Researcher: What surface does the nanobody cover on this rhodanese domain-containing protein from unclassified Gammaproteobacteria?

The target is: MLKTLMFVPMFCMAFSAFAETKAPEFIDGTKRVTAEEVVELATNTPDLIIIDARKTSDRESAGWIEGSVGLPDYDTDAESLARHVPSKATPVLFYCNGVKCGRSVKSSKIAIESGYKNIYWFRGGWEEWTEKGMPETH

The starting nanobody, numbered sequentially rather than by an antibody scheme, is: EVQLVESGGGLVQPGGSLRLSCVGSGRTSRNLIGGWYRQAPGQEPEFLARITVLGTTAYADSVKGRFTISRDLAKSTVYLQMDYLKPEDTAVYYCNAYDGLSSDPAWGQGTQVTVSS

Co-folded model of the target and the binder:
């Protein structure tokens, strides 16, 4: 008589939990910034490159930070970063949708591993930008 | 996909002026962002100037007040007006531009600028 013990695999619960968790509070090797600090950086740092790590469809539909360039996290590697950010000393800022978005975390970590030395991370992302009434590009 | 061609480089005496052009061809974008960089032998590329789709400009401190970036969207062209040129400005000058929302930038082949007495 075969007893079927339906044991729910522990890894299924882990995937659900990760899908709803917030991005970390800090990323070692970056300087976390607010929307106001992004404006200050863009004003005072002429060579700053702002990278939108969102999916292209999200950037197109929602709008973006003026002067930012689209490079989704899934297209980000050492070679694509070098095409966008020609020097390792060039200040680069990553953002995505907001505190529940892991895309800018992934892109920031790739930049750290690639040797970029001036990395800013805008954790609040597009959601904070729009909530604070900052200028939008569509 | 945008293809870029720089022109306007050459030999000029200190204190002189040059105007660089960066002409885009192929697919053009309403979101064209143009930038200028330069590279001297054995050095990393140096940012010079950027102009956004909305016309906002930014300049490196080393060229602010001497260089002016501009564009003509109808001609798909970005310009760099360079005044009061110095021997230190001697380099290959490159432009870049974006052809869309998430495409990699296109880079030109470079144009040589030589400032010597």
């Amino acid at each position: 008589m075969l007893k079927t013990l339906m044991f729910v695999p522990m890894f299924c619960m882990a995937f659900s939990a990760f899908a709803e968790t917030k991005a970390p509070e800090f990323i070692d090797g970056t300087k976390r910034v607010t929307a106001e600090e992004v404006v200050e950086l863009a004003t005072n740092t002429p060579d700053l490159i702002i990278i939108d790590a969102r999916k292209t469809s999200d950037r197109e539909s929602a709008g973006w930070i003026e002067g930012s360039v689209g490079l989704p996290d899934y297209d980000t590697d050492a070679e694509s970063l070098a095409r966008h950010v020609p020097s390792k000393a060039t200040p680069v800022l990553f953002y995505c949708n907001g505190v529940k978005c892991g895309r800018s975390v992934k892109s920031s970590k790739i930049a750290i591993e690639s040797g970029y030395k001036n990395i800013y991370w805008f954790r609040g992302g597009w959601e904070e930008w729009t909530e604070k009434g900052m200028p939008e590009t569509h | 996909e945008v293809q870029l061609v720089e022109s306007g480089g050459g030999l000029v005496q200190p204190g002189g002026s040059l105007r660089l052009s960066c002409v885009g061809s192929g697919r053009t974008s309403r979101n064209l962002i143009g930038g200028w960089y330069r590279q001297a032998p054995g050095q990393e590329p140096e940012f010079l100037a950027r102009i956004t789709v909305l016309g906002t400009t930014a300049y490196a401190d080393s060229v602010k007040g001497r260089f002016t970036i501009s564009r003509d969207l109808a001609k798909s062209t970005v310009y760099l007006q360079m005044d009061y040129l110095k021997p230190e400005d001697t380099a290959v000058y490159y432009c870049n531009a974006y052809d869309g929302l998430s495409s990699d930038p296109a880079w030109g082949q470079g144009t040589q600028v030589t400032v010597s007495s």

Modeller: It covers hydrophobic target residues, including P46, W64, V69 and P86, interspersed with polar ones such as E60, E66, R83 and H84. All structures and binding outcomes here are computational estimates, and none has been measured. Each design builds on the best so far, the reference.

Researcher: I'm tempted to skip L32->Y, I33->V, Y98->L and L101->Y. In CDR1, L32 has no steady contact and I33 grazes target G67, S68 and V69. In CDR3, Y98 touches target V69 and H84, and L101 target E60 and W64. Would I miss a better binder?

Modeller: No, predicted binding is about the same, so the reference stays. V33 rests on target G67, L98 keeps only V69, and Y101 retains both partners, while binder N31 leaves target W64. These hydrophobic exchanges seem tolerated together.

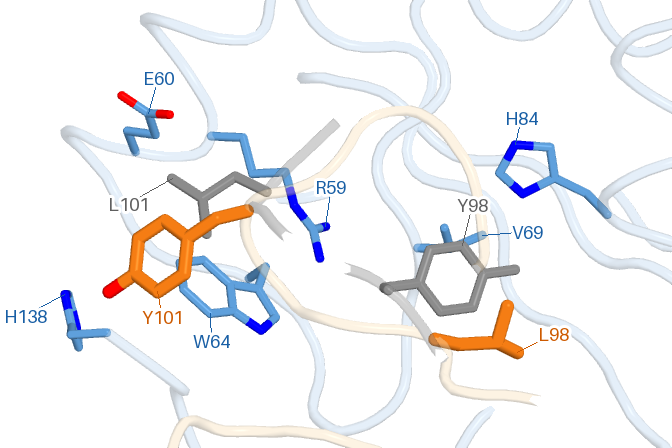
L101->Y and Y98->L, with old side chains gray and new ones orange, beside target E60, W64, V69 and H84 in blue. Throughout, dashed lines are the polar contacts of just the one model drawn; the text counts only contacts that most of the models share.

Researcher: Which way does affinity move with G100->V? This CDR3 glycine has no steady contact.

Modeller: Sharply upward in the prediction, making this the reference. V100 lies against target W64, which binder N31 releases, and its backbone hydrogen-bonds to target R59. Valine probably covers the aromatic surface while restricting a flexible loop.

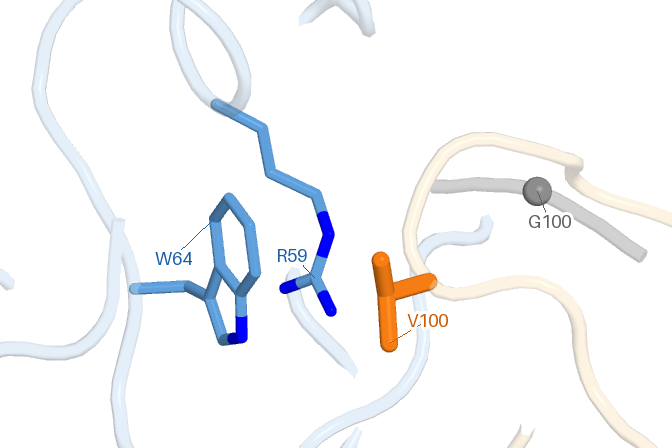
G100->V near target R59 and W64, with the old binder laid onto the new pose.

Researcher: Assess L54->W, L101->H and D104->E. L54 in CDR2 touches target E66, L101 touches target E60 and W64, and D104 in CDR3 forms a salt bridge with target R83.

Modeller: A large loss of affinity is expected, so the reference stands. No reliable binding arrangement emerges, leaving no contacts to show which replacement is responsible.

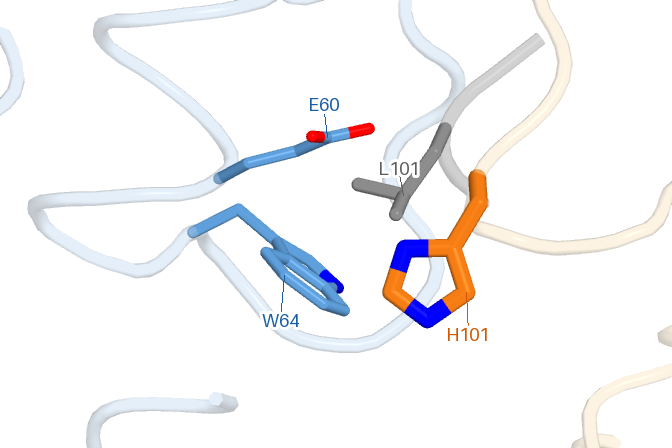
L101->H with target E60 and W64.

Researcher: Are T56->R, L101->N and D104->V worth it? Binder T56 in CDR2 brushes target E66, and the other two have the contacts just described.

Modeller: Probably not; predicted binding falls steeply, and none is kept. The binder's placement is uncertain. Removing a hydrophobic contact and a salt bridge together could hurt, but so could the added arginine.

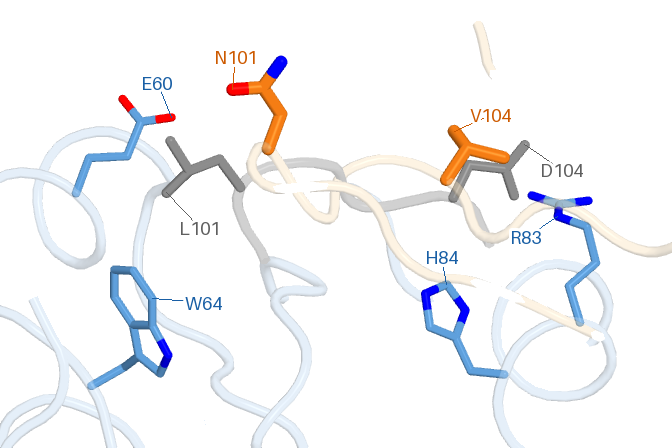
L101->N and D104->V with target E60, W64, R83 and H84.

Researcher: Would dropping I33->Q, T52->H and Y98->W cost me anything? I33 touches target G67, T52 in CDR2 hydrogen-bonds to target E66, and Y98 touches target V69 and H84, bonding to the latter's backbone.

Modeller: No, drop them; computed binding is far weaker. Q33 bonds to the backbone of target G67, but H52 trades E66 for G67, and W98 keeps only V69. The new bond apparently cannot repay the lost interactions.

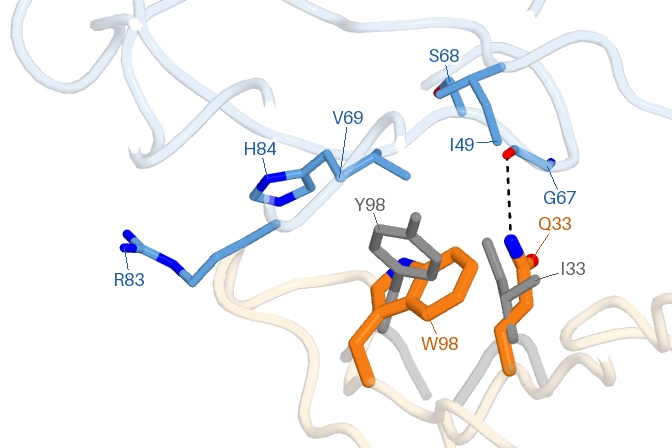
Y98->W and I33->Q with target G67, V69 and H84.

Researcher: Where does P105->A take affinity? This CDR3 proline sits against target R83 and H84.

Modeller: Upward, as modelled, and it becomes the reference. A105 keeps both contacts, although binder D104 loses its salt bridge to target R83. Removing the proline ring may let the loop settle more comfortably, and that bridge appears dispensable.

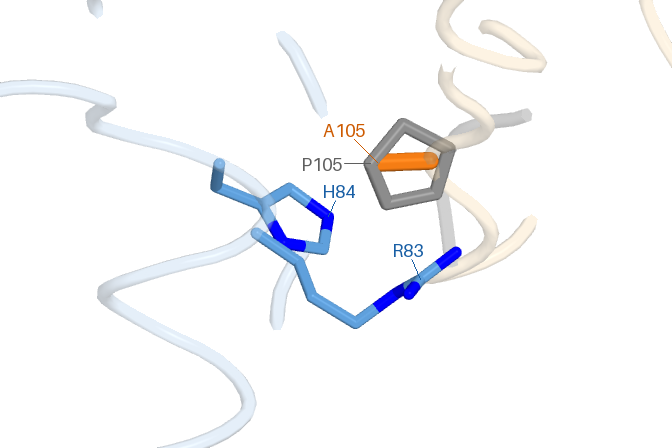
P105->A with target R83 and H84.

Researcher: Is a design with R50->E, Y59->L, Y98->A and S103->R likely to gain or lose? In CDR2, R50 hydrogen-bonds to the target backbone at P46 and L48, and Y59 grazes P46. Y98 holds target V69 and H84. S103 in CDR3 touches target L71 and bonds through its backbone to H84.

Modeller: It is predicted to lose heavily and is set aside, with no dependable pose. Glutamate cannot donate arginine's hydrogen bonds to backbone carbonyls, and alanine covers little surface, but neither explanation is isolated.

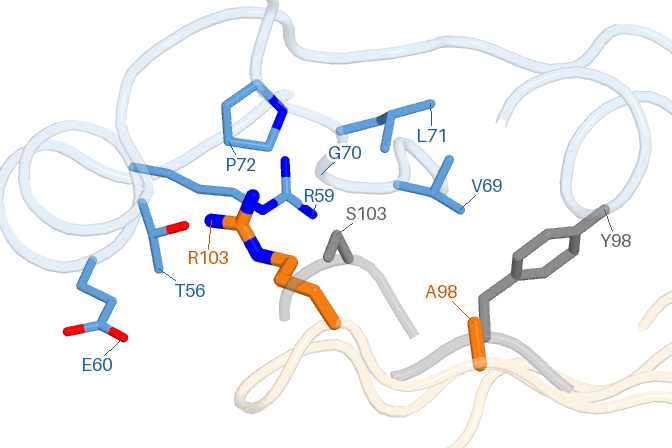
S103->R and Y98->A laid onto the earlier design's pose, near target V69, G70, L71 and P72.

Researcher: I'm thinking about L32->Y, D99->S and L101->R. Neither L32 nor CDR3's D99 has a steady partner, and L101 touches target W64. Worthwhile?

Modeller: Not for binding; no change is expected, and the reference stays. Y32 makes no steady contact, S99 skims target G70, and R101 only brushes target T56, E60, W64 and H138. Binder Y98 gains target I49 while A105 loses target R83, so small changes may cancel.

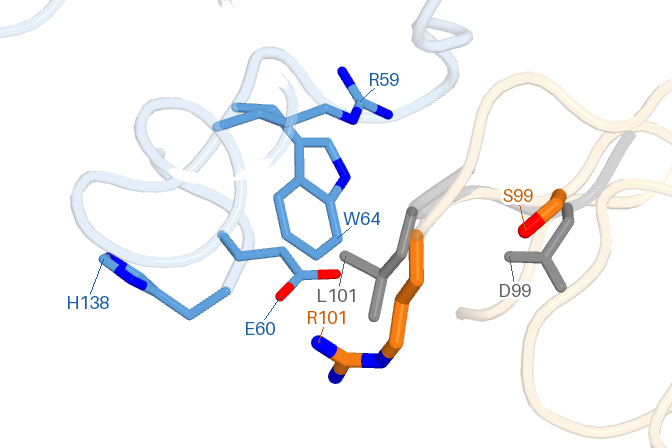
L101->R and D99->S with target R59, E60, W64 and H138.

Researcher: Would I miss anything by omitting S102->Q, S103->K and A106->K in CDR3? S102 grazes target G70, S103 holds target L71 and H84, and A106 has no steady contact.

Modeller: No, leave them out; predicted binding declines greatly. The complex is too uncertain to assign contacts. Longer side chains may crowd a stretch where serines fit.

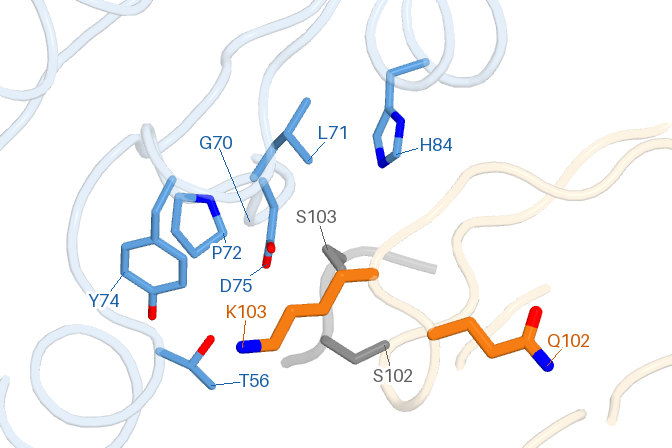
S103->K and S102->Q laid onto the earlier design's pose, near target G70, L71, D75 and H84.

Researcher: Which direction does affinity take with D99->S alone, given that the aspartate has no steady target contact?

Modeller: Far downward in the prediction, so the reference holds. S99 has no steady partner either, and the contacts don't explain the loss. The same replacement is tolerated alongside L32->Y and L101->R, suggesting that context matters.

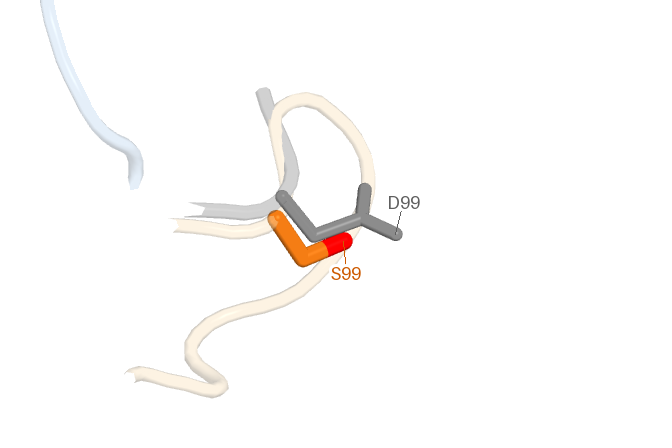
D99->S, with no target residue close enough to draw.

Researcher: Assess T52->Y, L54->Y and Y98->D. T52 and L54 both touch target E66, T52 with a hydrogen bond, while Y98 holds target V69 and H84.

Modeller: Predicted affinity holds about level, leaving the reference unchanged. Y52 meets target G67 and Y54 target T137. D98 still touches target V69 and hydrogen-bonds to H84, so new interactions may offset those lost.

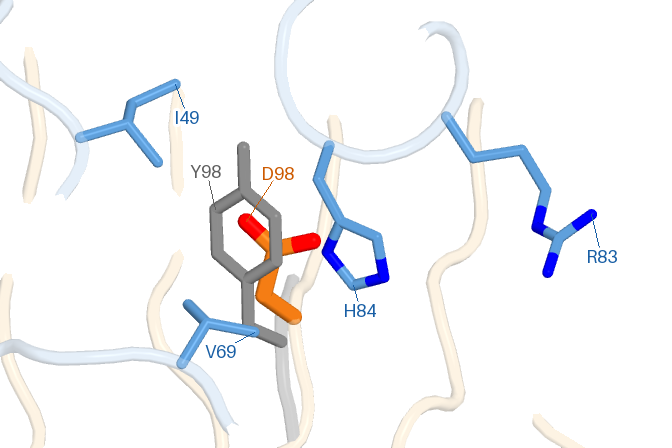
Y98->D with target I49, V69, R83 and H84.

Researcher: Is it worth combining V53->T, Y98->L, D99->S and L101->R? V53 in CDR2 and D99 lack steady contacts, Y98 holds target V69 and H84, and L101 touches target W64.

Modeller: Probably, yes. A gain is predicted, and all four enter the reference. L98 keeps both partners without tyrosine's hydrogen bond, and R101 lies against target W64. S99 grazes target V69 and G70, while T53 has no steady partner. Leucine suits a hydrophobic patch and arginine can pair with an aromatic ring, but no single replacement earns the credit.

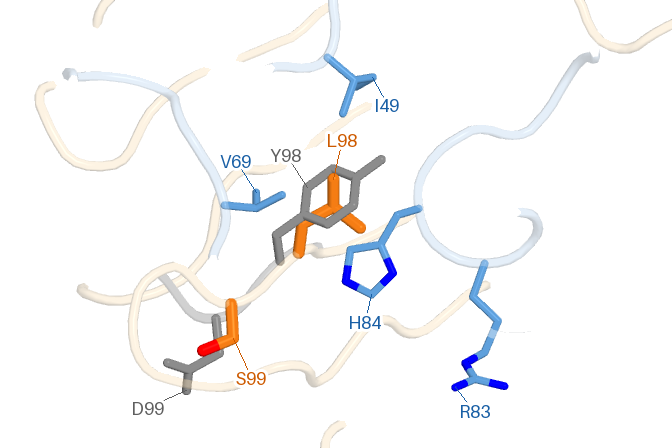
Y98->L and D99->S with target I49, V69, R83 and H84.

Researcher: Suppose I skip L32->Y, L98->F, S99->D and R101->W. L32 is still unpartnered, and the others touch the target as you just described. Am I missing a better binder?

Modeller: No, skip them; modelled binding declines. F98 and W101 keep the same partners, Y32 and D99 have no steady ones, and framework P45 gains target P86. The contacts offer no clear cause, though the larger rings may fit less well.

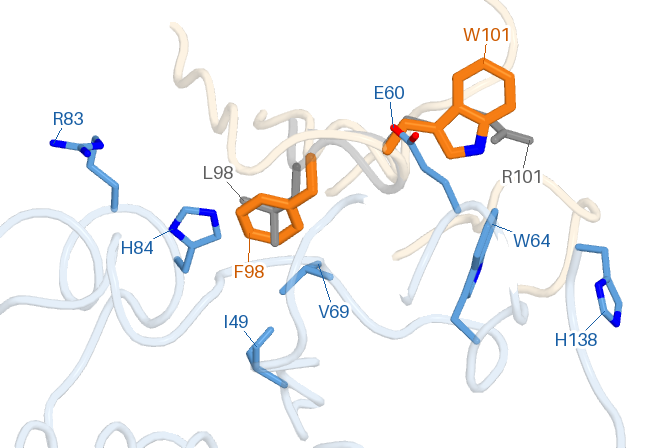
L98->F and R101->W with target E60, W64, V69 and H84.

Researcher: How does affinity move with S29->L, L32->Y and I33->V in CDR1? Only I33 has a steady contact, with target G67.

Modeller: Upward, by prediction, and this becomes the reference. V33 rests on target V69, while L29 and Y32 make no steady contact. Binder R101 now meets target E60 in a salt bridge. The replacements may jointly adjust how the loops sit, helping those opposite charges pair.

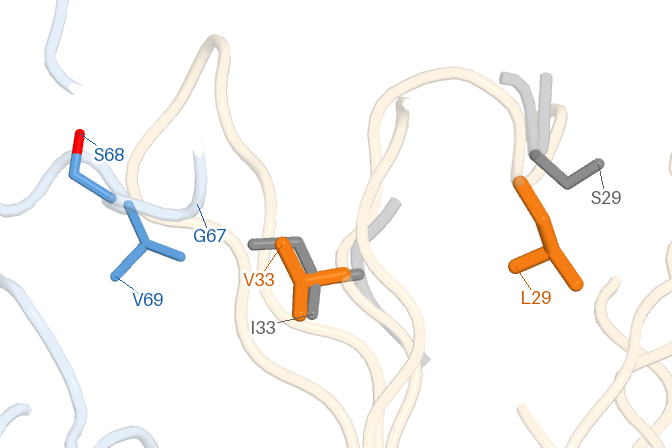
I33->V and S29->L with target G67, S68 and V69.

Researcher: Should T53->S gain or lose affinity? The threonine has no steady target partner.

Modeller: Likely neither; computed affinity holds, and T53 stays. S53 is also unpartnered. Binder T52 gains target G67 while V100 loses target W64, possibly an even trade.

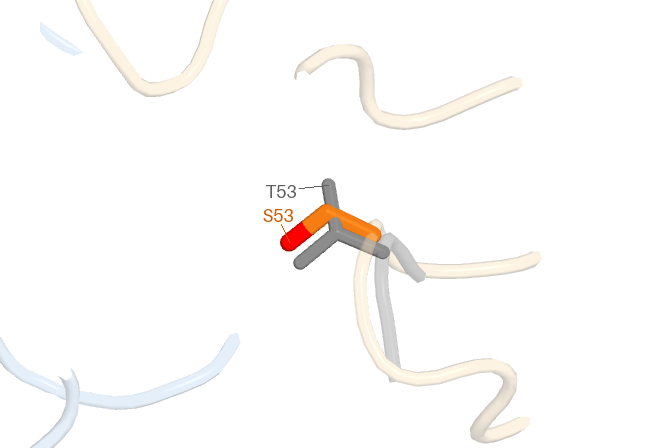
T53->S, with no target residue close enough to draw.

Researcher: Is L98->P worth having? The leucine lies against target V69 and H84.

Modeller: Probably not; binding is predicted to fall a long way, so L98 stays. P98 touches target G67 instead, and binder R101 loses its close packing with target E60. Proline probably distorts the loop as well as vacating the patch.

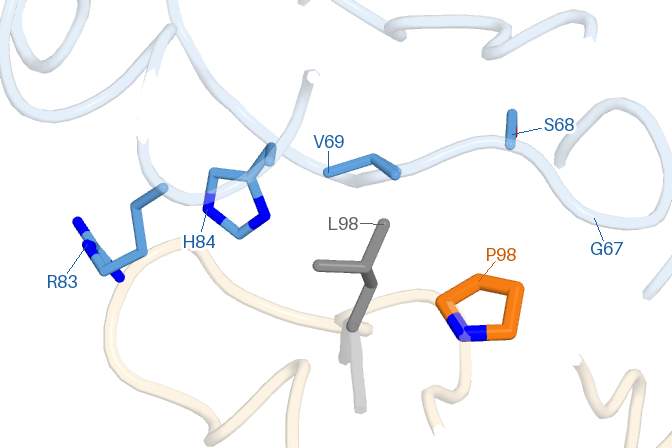
L98->P with target G67, V69 and H84.

Researcher: Would I lose a better binder by discarding L98->G, at that same contact with target V69 and H84?

Modeller: No, discard it; predicted binding declines. G98 only grazes target V69. Binder T52 gains target G67 and N96 bonds to the backbone of target R83, but these apparently don't make up for the missing side chain.

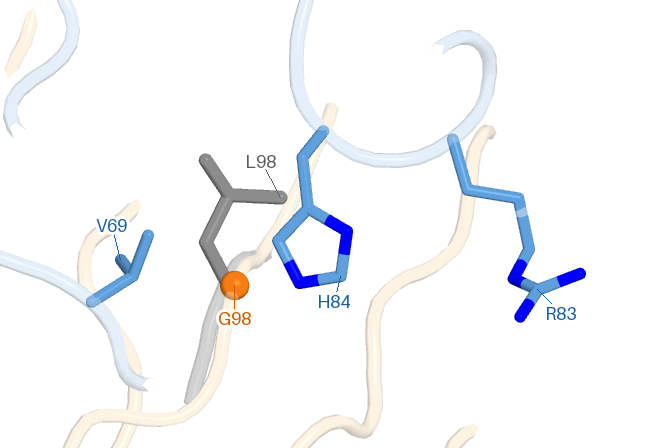
L98->G with target V69, R83 and H84.

Researcher: Which design comes out best overall?

Modeller: The one carrying S29->L, L32->Y, I33->V, V53->T, Y98->L, D99->S, G100->V, L101->R and P105->A. Its interface is modelled with confidence, and its predicted binding is far better than at the start.

Its sequence is: EVQLVESGGGLVQPGGSLRLSCVGSGRTLRNYVGGWYRQAPGQEPEFLARITTLGTTAYADSVKGRFTISRDLAKSTVYLQMDYLKPEDTAVYYCNALSVRSSDAAWGQGTQVTVSS

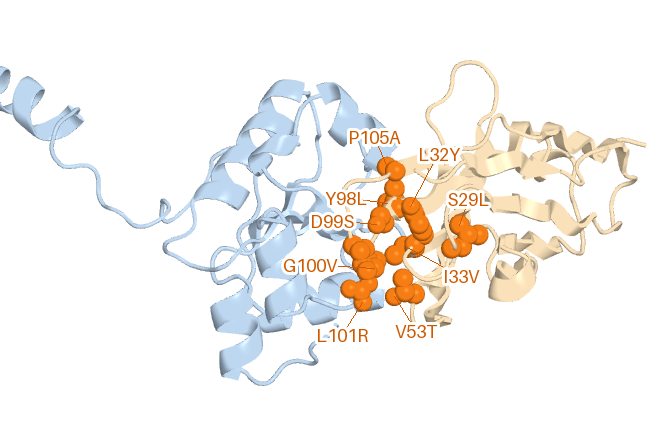
The whole final complex, with the target pale blue, the binder pale orange and side chains that differ from the start as orange spheres.

Researcher: What does this target want from a binder?

Modeller: The predictions favor compact hydrophobic side chains in CDR3: valine at 100 against target W64, alanine at 105 against target R83 and H84, and leucine at 98 across target V69 and H84. Single replacements support each, although tyrosine and, in one combination, aspartate also serve at 98. Arginine at 101, reaching target E60 and W64, and valine at 33, on target V69, are favored only as parts of combinations.

Retained residues complete the modelled interface. Binder R50 bonds to the target backbone at P46 and L48, T52 to target E66, S103 to target D75 and H84, and W107 to the backbone of target R83. Framework aromatics cover the target's prolines, F47 on P46, and Y37 and W107 on P86.

The predictions disfavor proline or glycine at 98, and D99->S on its own. With less certainty about the cause, they also disfavor combinations that reverse the charge at 50, put long basic side chains at 103, or alter 101 and 104 together.